User: The target is a UPAR/Ly6 domain-containing protein from Unidentata.
Target sequence: MQTVLGSFLFFVLLRTGTSLECEVCDSMGTNCTGPMKTCEAGQDTCAIILTENSLAGESIQTVMKQCDYSSVCSSPTTYMNMGQGRHVRTSITCCVGDACKTTSPQIPPAMTPNSKRCPACYSFSVSGCDTVTTECAGEENYCLDMVQKITYGKFVLTVNMKGCATENVCETNEGEAVSGGIHTNIMKVSCTPALLAA
Starting nanobody, numbered sequentially along the chain: QVKLQESGGGLVQPGGSLRLSCASSVPISSLTYMGWYRQAPGKQRELVAGILFIGGKYYADSVKGRFTISRDDAKNTVFLQMNSLTTEDTAVYYCNAGFRRGGYEYEYWGQGTQVTVSS

Predicted complex (target, then binder):
């Protein structure tokens, strides 16, 4: 009987040490709700991922909540600049437990120019894209060349993206992702250091 | 609840042009996509053109080069410019929009506008 009580406390401590639960959802806008899910081994944080996207001209916001690895928390913002006012800005806010209820994630602000330039484009053409030169800002120290396949309903699109990017964008692995119900296959990620403007 | 209102249909001669409009009761920047379907008599409804929130466009093969979809976020309106019309373009044209929330997709439809291409 003492063994049963001791086993119960020991079992509870072991479970809490190996079991993280996070809300999982995605939506247009800045908040979403969804079921709590038990994270896989090694996933030691919840993440709230806010994205501001002006690739089509008008700025839109999306949110995703998921289990994640705390290594993403050390580089919590990403910036991409595809020229002509087309940008993607992402914040990752990490939290565990009740702290997630009071976390107030913020879209990363626009940054000031950093004197570097990249060729830039955003195109759905399978033959590639014509580039214009764009000015980089803040920590956008790389020129990105990325190709993605996007599937959503009847939309099956090849997306060419070139422009200024932060280093953590360049660390993106090729492969599949889902955000806001949009299935994305990242087929190419290539970066070179951005050059100072003449 | 999203309401969609089409306008711009009518009678036109072959080779003519029409511009359809679809006004949304909500900001179209809050929608995942907007598009146009058409249904000719005795045929299934088909997607004619669409625009995804990231700017990607879809056109059915039968309308590529002749039809152009565009959006004006300030007016909450999507347009379909239809050029070089043929009698095969005769149909009821429906505006359609999608919204995704919490893993569910919600669809909204307009009431339709008739396009007739005839001599």

Expert: All structures and binding effects discussed here are computed predictions, not measurements.

User: Would Lys57Thr hurt how this binder sticks to the target?

Expert: Yes, it's predicted to hurt badly. Lys57, in the binder's CDR2, only grazes the target's Phe155 and Leu157, yet with threonine there is no reliable model of the complex. Such light contacts don't explain so large a loss. The starting design remains the parent.

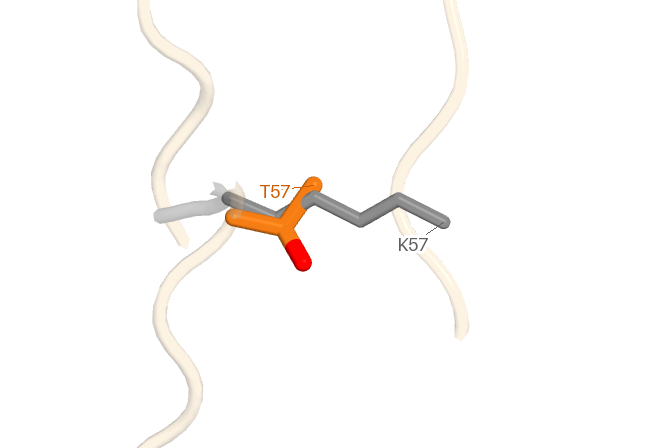
Lys57Thr, with no target residue near enough to draw; in all close-ups the old side chain is gray, the new one orange and target residues blue. These views use one predicted model apiece and draw its polar contacts as dashes; some don't hold up in repeat predictions, and the text doesn't count them.

User: Tell me plainly whether Tyr33Ser helps or harms binding.

Expert: It harms predicted binding. The binder's Tyr33, in CDR1, rests against the target's Tyr152 and Phe155, and the serine mutant can't be placed with confidence. Small, polar serine probably offers those rings too little nonpolar surface.

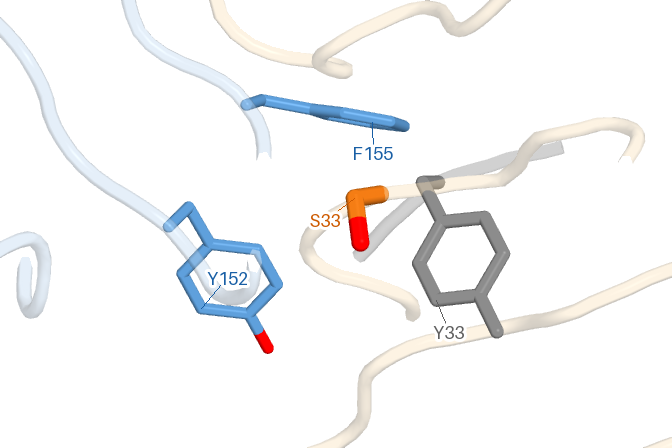
Tyr33Ser beside the target's Tyr152 and Phe155.

User: How does Ile54Leu + Gly56Asp + Arg100Ala compare with the parent in affinity?

Expert: It is predicted to fall far short, and its binding position is uncertain. In the parent's CDR2, Ile54 lies against the target's Phe124 and hydrogen-bonds through its backbone to Tyr122, while Gly56 skims Phe124, Phe155 and Leu157. Arg100, in CDR3, touches the target's Gly181. Putting a charge beside that hydrophobic patch may be costly, but no single edit can be blamed.

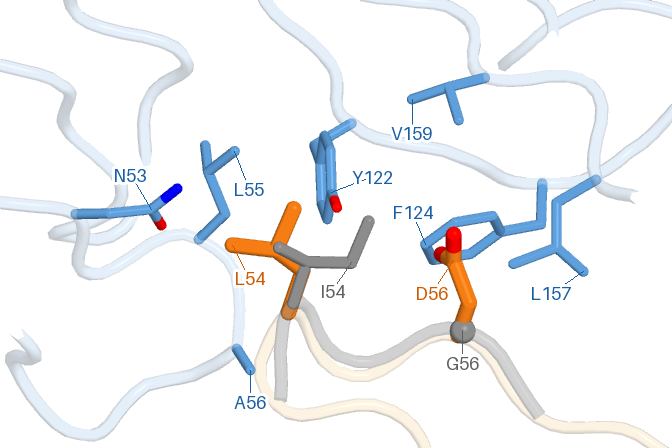
Ile54Leu and Gly56Asp overlaid on the parent's pose, near the target's Tyr122, Phe124 and Leu157.

User: Would Ile51Leu + Ile54Tyr + Arg101His weaken binding?

Expert: Yes, a large loss is predicted, with no dependable bound pose. In the parent, CDR2's Ile51 just reaches the target's Phe155, and CDR3's Arg101 brushes Asp26 and Ser27. Ile54 is the most engaged of the three, so a bulky tyrosine might spoil its fit by the target's Tyr122 and Phe124, though this mutant doesn't isolate that edit.

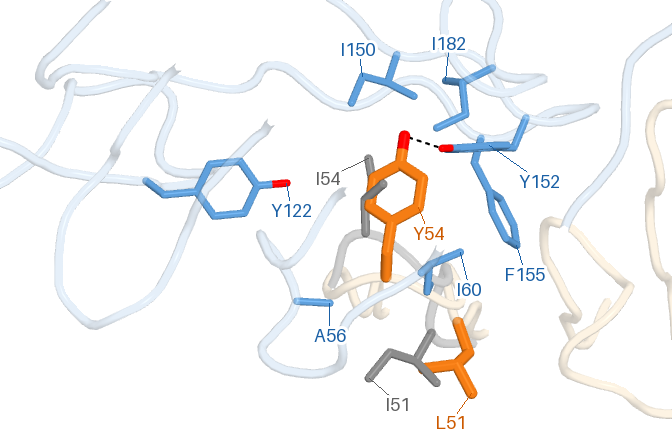
Ile54Tyr and Ile51Leu, with target residues including Tyr122, Ile150 and Phe155.

User: Does Thr32Ile + Phe53Ile + Gly102Lys help or harm?

Expert: It harms, by prediction, and leaves the pose unresolved. The parent's Thr32, in CDR1, meets the target's Tyr152, and Phe53, in CDR2, nestles against Met28, Ile60 and Ile182. CDR3's Gly102 lies at the edge of the target's Asp26 and Thr33. Losing the ring from that hydrophobic cluster is one possible cause, and crowding by lysine is another.

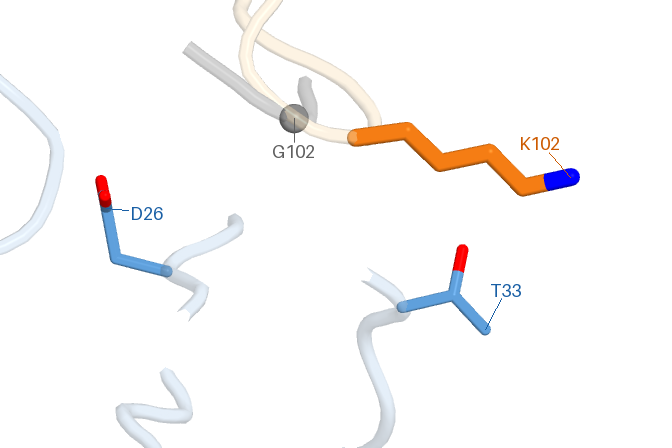
Gly102Lys overlaid on the parent's pose, beside the target's Asp26 and Thr33.

User: How does Arg101Lys measure up against the parent?

Expert: Its predicted affinity matches the parent's closely. Both positively charged side chains make only glancing contact with the target's Asp26 and Ser27. The binder's neighboring Arg100 gains backbone hydrogen bonds to the target's Ser27 and Met28, but with no clear benefit, so the edit isn't kept.

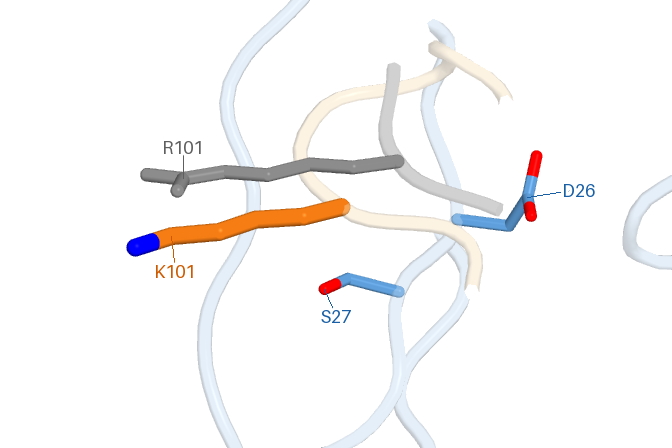
Arg101Lys next to the target's Asp26 and Ser27.

User: Would Tyr58His hurt the binder's grip?

Expert: Yes, it's expected to hurt. Histidine at this CDR2 position still leans on the target's Phe155, but the smaller, more polar ring may be a poorer partner than tyrosine. Other contacts shift too. The binder's Thr32 gains the target's Ile182 and Leu47 gains Phe155, while Phe53 loses Met28 and Asp73 loses Glu58.

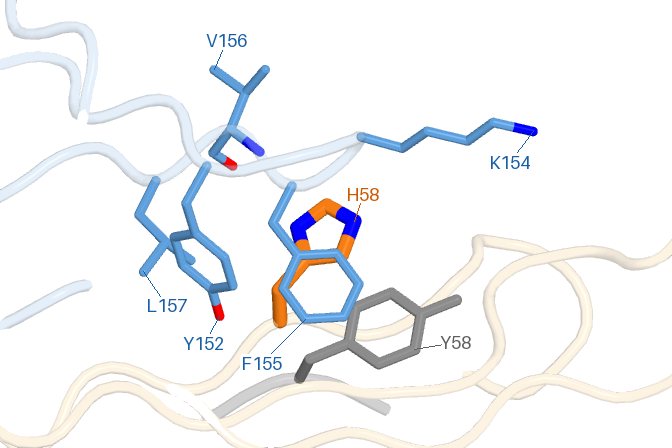
Tyr58His, with the target's Lys154, Phe155 and Leu157 nearby.

User: Plainly, does Gly102Asp help or harm?

Expert: It helps predicted binding greatly. Glycine hardly touches the target's Asp26 and Thr33. Aspartate hydrogen-bonds to the target's Ser27 and Thr33, including the Thr33 backbone, and packs against that threonine. Its own backbone bonds to the target's Ser27 and to the backbone of Asp26. The binder's Arg100 also gains packing with Asp26 and a backbone hydrogen bond with Met28, and Glu105 settles against Tyr152.

A short carboxylate is well suited to accepting hydrogen bonds from hydroxyls and backbone amides, which probably anchors CDR3 despite the target's acidic Asp26 nearby. This mutant becomes the parent.

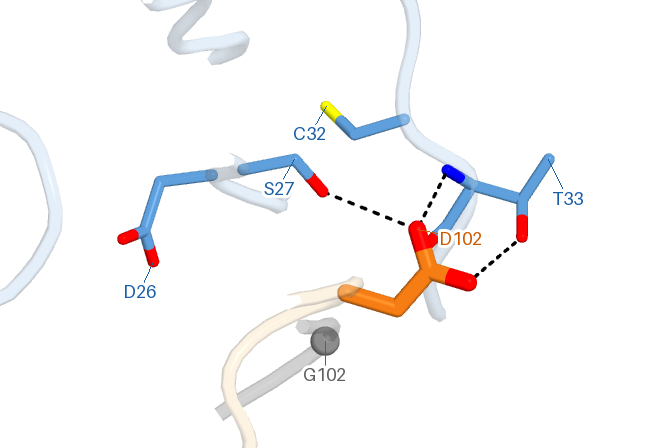
Gly102Asp among the target's Asp26, Ser27, Cys32 and Thr33.

User: How does Leu31Phe + Thr32Val + Tyr33Thr compare with this parent?

Expert: It outperforms the parent in predicted affinity, and all three CDR1 edits are carried forward. Phe31, like the leucine before it, only grazes the target's Met28. Val32 keeps contact with the target's Tyr152 and trades Ile182 for Met28, nonpolar company that should suit a methyl in place of a hydroxyl. The binder's new Thr33 touches both Tyr152 and Phe155, whereas this parent's tyrosine packs only against Tyr152.

So position 33 doesn't seem to need a ring, and threonine's methyl may supply packing that serine lacks. The gain, however, can only be credited to the three edits together.

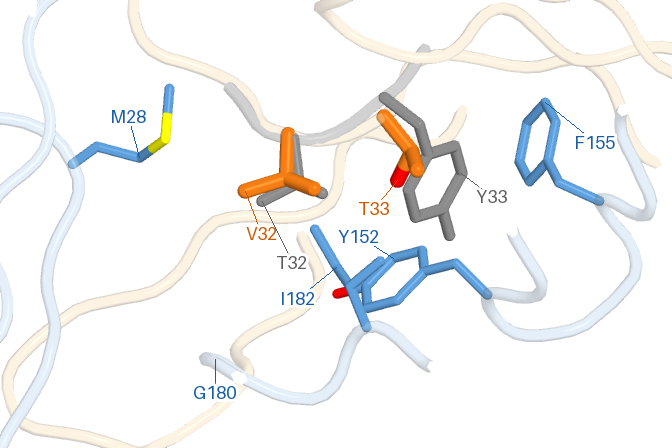
Thr32Val and Tyr33Thr near the target's Met28, Tyr152, Phe155 and Ile182.

User: Would Glu105Ser hurt binding?

Expert: Yes, it's predicted to. Glu105, in CDR3, hydrogen-bonds to the target's Tyr152 and lies against it. Serine seems too short to do either and makes only faint contact with Tyr152 and Gly180. The binder's Tyr58 also loses the target's Lys154, although Leu47 picks up Phe155.

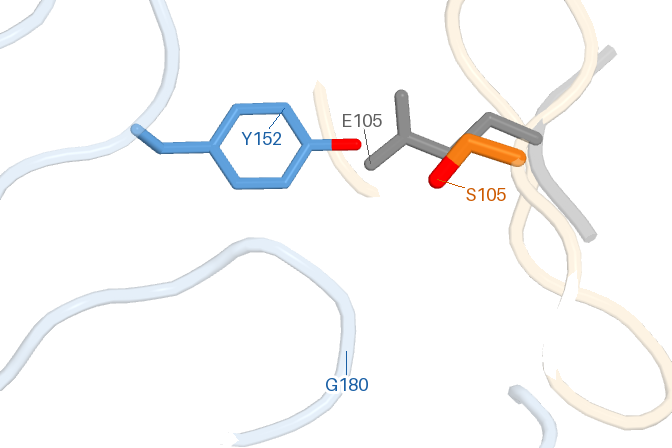
Glu105Ser beside the target's Tyr152 and Gly180.

User: Does Arg101His on its own help or harm?

Expert: Neither, really, as far as predicted binding goes. The binder's arginine skims the target's Asp26, Ser27 and Met28, and histidine forms a hydrogen bond to Ser27 without an evident payoff. Together with the lysine result, that suggests a fairly tolerant position. The parent keeps Arg101.

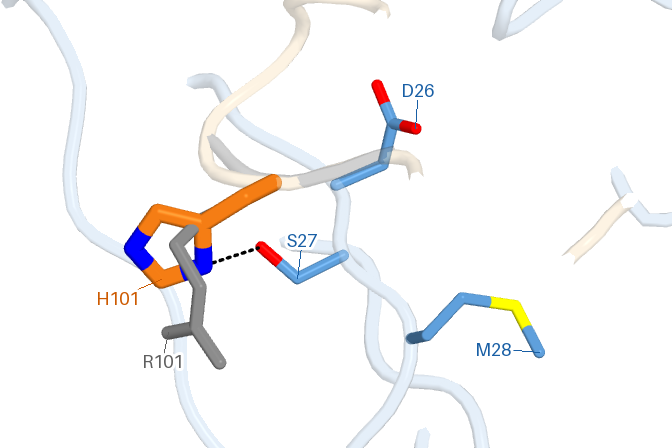
Arg101His near the target's Asp26, Ser27 and Met28.

User: Where does Gly50Phe stand relative to the parent?

Expert: It falls far short in predicted affinity. Gly50, in CDR2, has only slight contact with the target's Phe155. The new ring packs against Phe155, and so does the binder's Leu47, but the binder's Thr33 and Leu52 both lose it, and Leu47 loses the target's Lys154. Glycine probably leaves the room that lets Phe155 sit among several binder side chains.

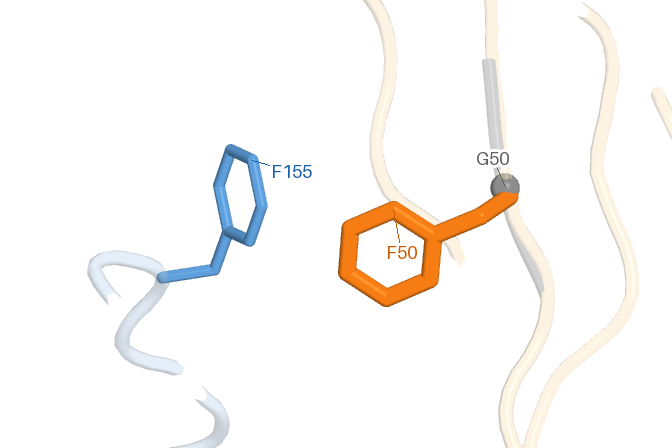
Gly50Phe and the target's Phe155.

User: Would Thr33Phe + Arg100Tyr + Arg101Glu hurt how the binder sticks?

Expert: Yes, it's expected to hurt a great deal. The binder's Phe33 keeps contact with the target's Tyr152 and Phe155, so the visible damage is in CDR3. The parent's Arg100 forms a salt bridge with the target's Asp26 and a hydrogen bond to the Gly180 backbone. Tyrosine gives up both, though it still packs there and hydrogen-bonds to Asp26 and Ser27. Glu101 only brushes those two target residues, and the binder's Asp102 loses its bonds to Ser27.

Removing two positive charges and adding a negative one near the target's Asp26 is a plausible cause, but the edits can't be separated.

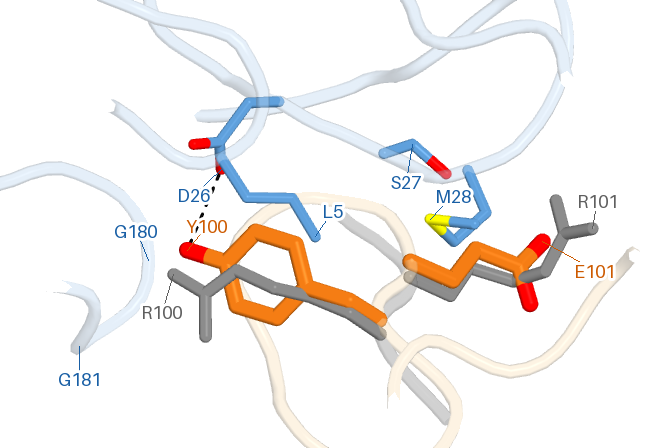
Arg100Tyr and Arg101Glu near the target's Asp26, Ser27, Met28 and Gly180.

User: Tell me plainly whether Gly56Phe helps or harms.

Expert: It harms predicted binding severely. Where glycine scarcely meets the target, phenylalanine presses against Phe124 and Leu157. Meanwhile the binder's Thr33 loses the target's Phe155, Leu52 loses Tyr152 and Tyr58 loses Lys154. The ring may push the binder out of place, or CDR2 may need glycine's backbone freedom. Either would also fit the earlier loss with the mutant containing Gly56Asp.

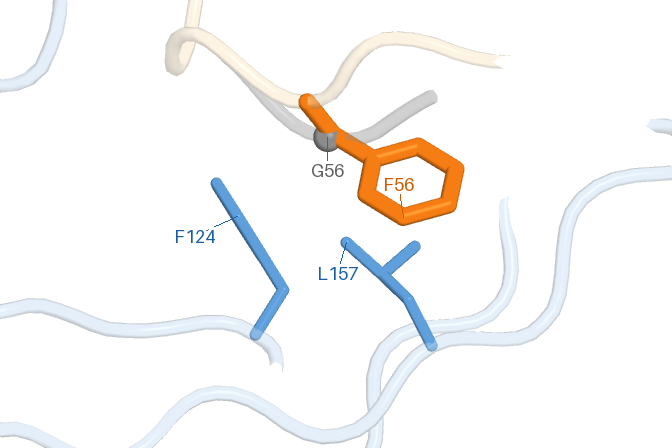
Gly56Phe beside the target's Phe124 and Leu157.

User: How does Ile51Arg + Ile54Arg + Arg100Asp compare with the parent?

Expert: Its predicted affinity falls far below the parent's, and no trustworthy complex emerges. Long, charged side chains replace the binder's Ile51, near the target's Phe155, and Ile54, against Phe124. Aspartate at binder position 100 could repel the target's Asp26, which arginine pairs with. Any of these could contribute.

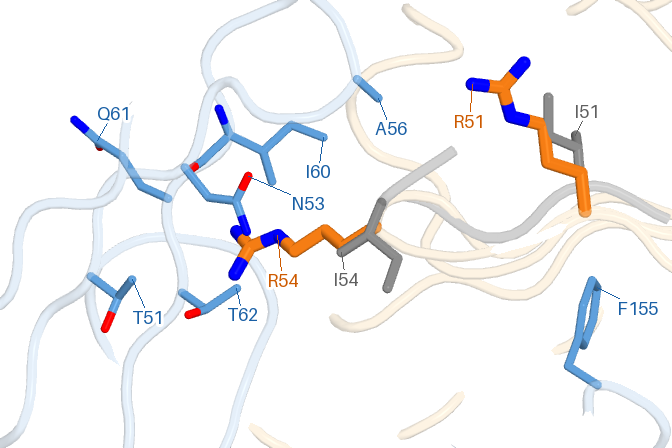
Ile54Arg and Ile51Arg overlaid on the parent's pose, with target residues including Asn53, Ile60 and Phe155.

User: Would Asp102Arg hurt binding?

Expert: Yes, it's predicted to hurt badly, and the binder's placement becomes uncertain. Arginine is much longer than aspartate and donates hydrogen bonds through its side chain, so it is unlikely to reproduce the network with the target's Ser27 and Thr33. An opposite charge to the target's Asp26 is apparently not enough here, in keeping with the earlier mutant containing Gly102Lys.

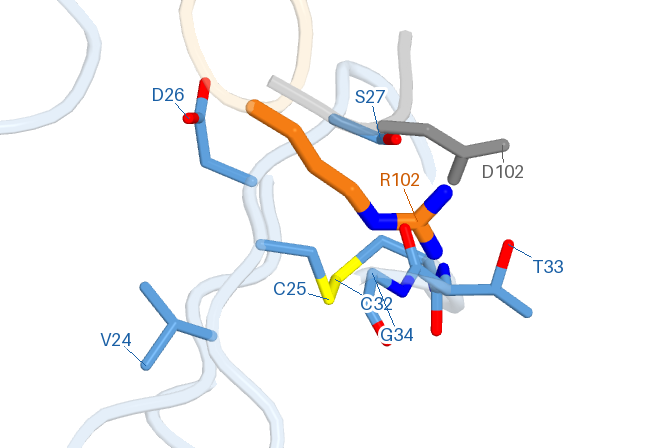
Asp102Arg overlaid on the parent's pose, near the target's Asp26, Ser27 and Thr33.

User: Which design comes out best overall?

Expert: The one carrying Leu31Phe + Thr32Val + Tyr33Thr + Gly102Asp. It is predicted to bind far better than the starting nanobody, and its interface is modelled with confidence.
Final sequence: QVKLQESGGGLVQPGGSLRLSCASSVPISSFVTMGWYRQAPGKQRELVAGILFIGGKYYADSVKGRFTISRDDAKNTVFLQMNSLTTEDTAVYYCNAGFRRDGYEYEYWGQGTQVTVSS

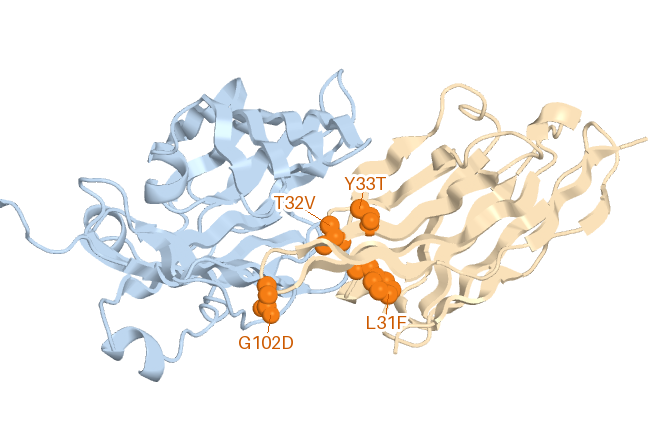
The final complex, with the target pale blue, the binder pale orange and the side chains that differ from the start as orange spheres.

User: What does this target want from a binder?

Expert: The predictions favor a polar anchor in CDR3 alongside closely fitted packing from CDR1 and CDR2. The clearest preference is a short hydrogen-bond acceptor, aspartate, at binder position 102, facing the target's Ser27 and Thr33. Arg100 supplies a positive charge for the target's Asp26, and Glu105 has the reach to bond with Tyr152. Position 101 accepts arginine, lysine or histidine.

Around the target's Tyr152 and Phe155, the favored design uses compact Val32 and Thr33, introduced together with Phe31, plus nonpolar Leu52 and aromatic Tyr58. Its Phe53 covers the target's Ile60 and Ile182, and its Ile54 covers Phe124. Edits to binder positions 53, 54 and 100 appear only in combinations, so their individual importance is less certain.

The predictions disfavor bulky rings in place of the binder's Gly50 or Gly56, serine at 33 or 105, histidine at 58, a long positive side chain at 102 and, for unclear reasons, threonine at 57. A new contact isn't necessarily a gain, especially when existing ones are lost to make room for it.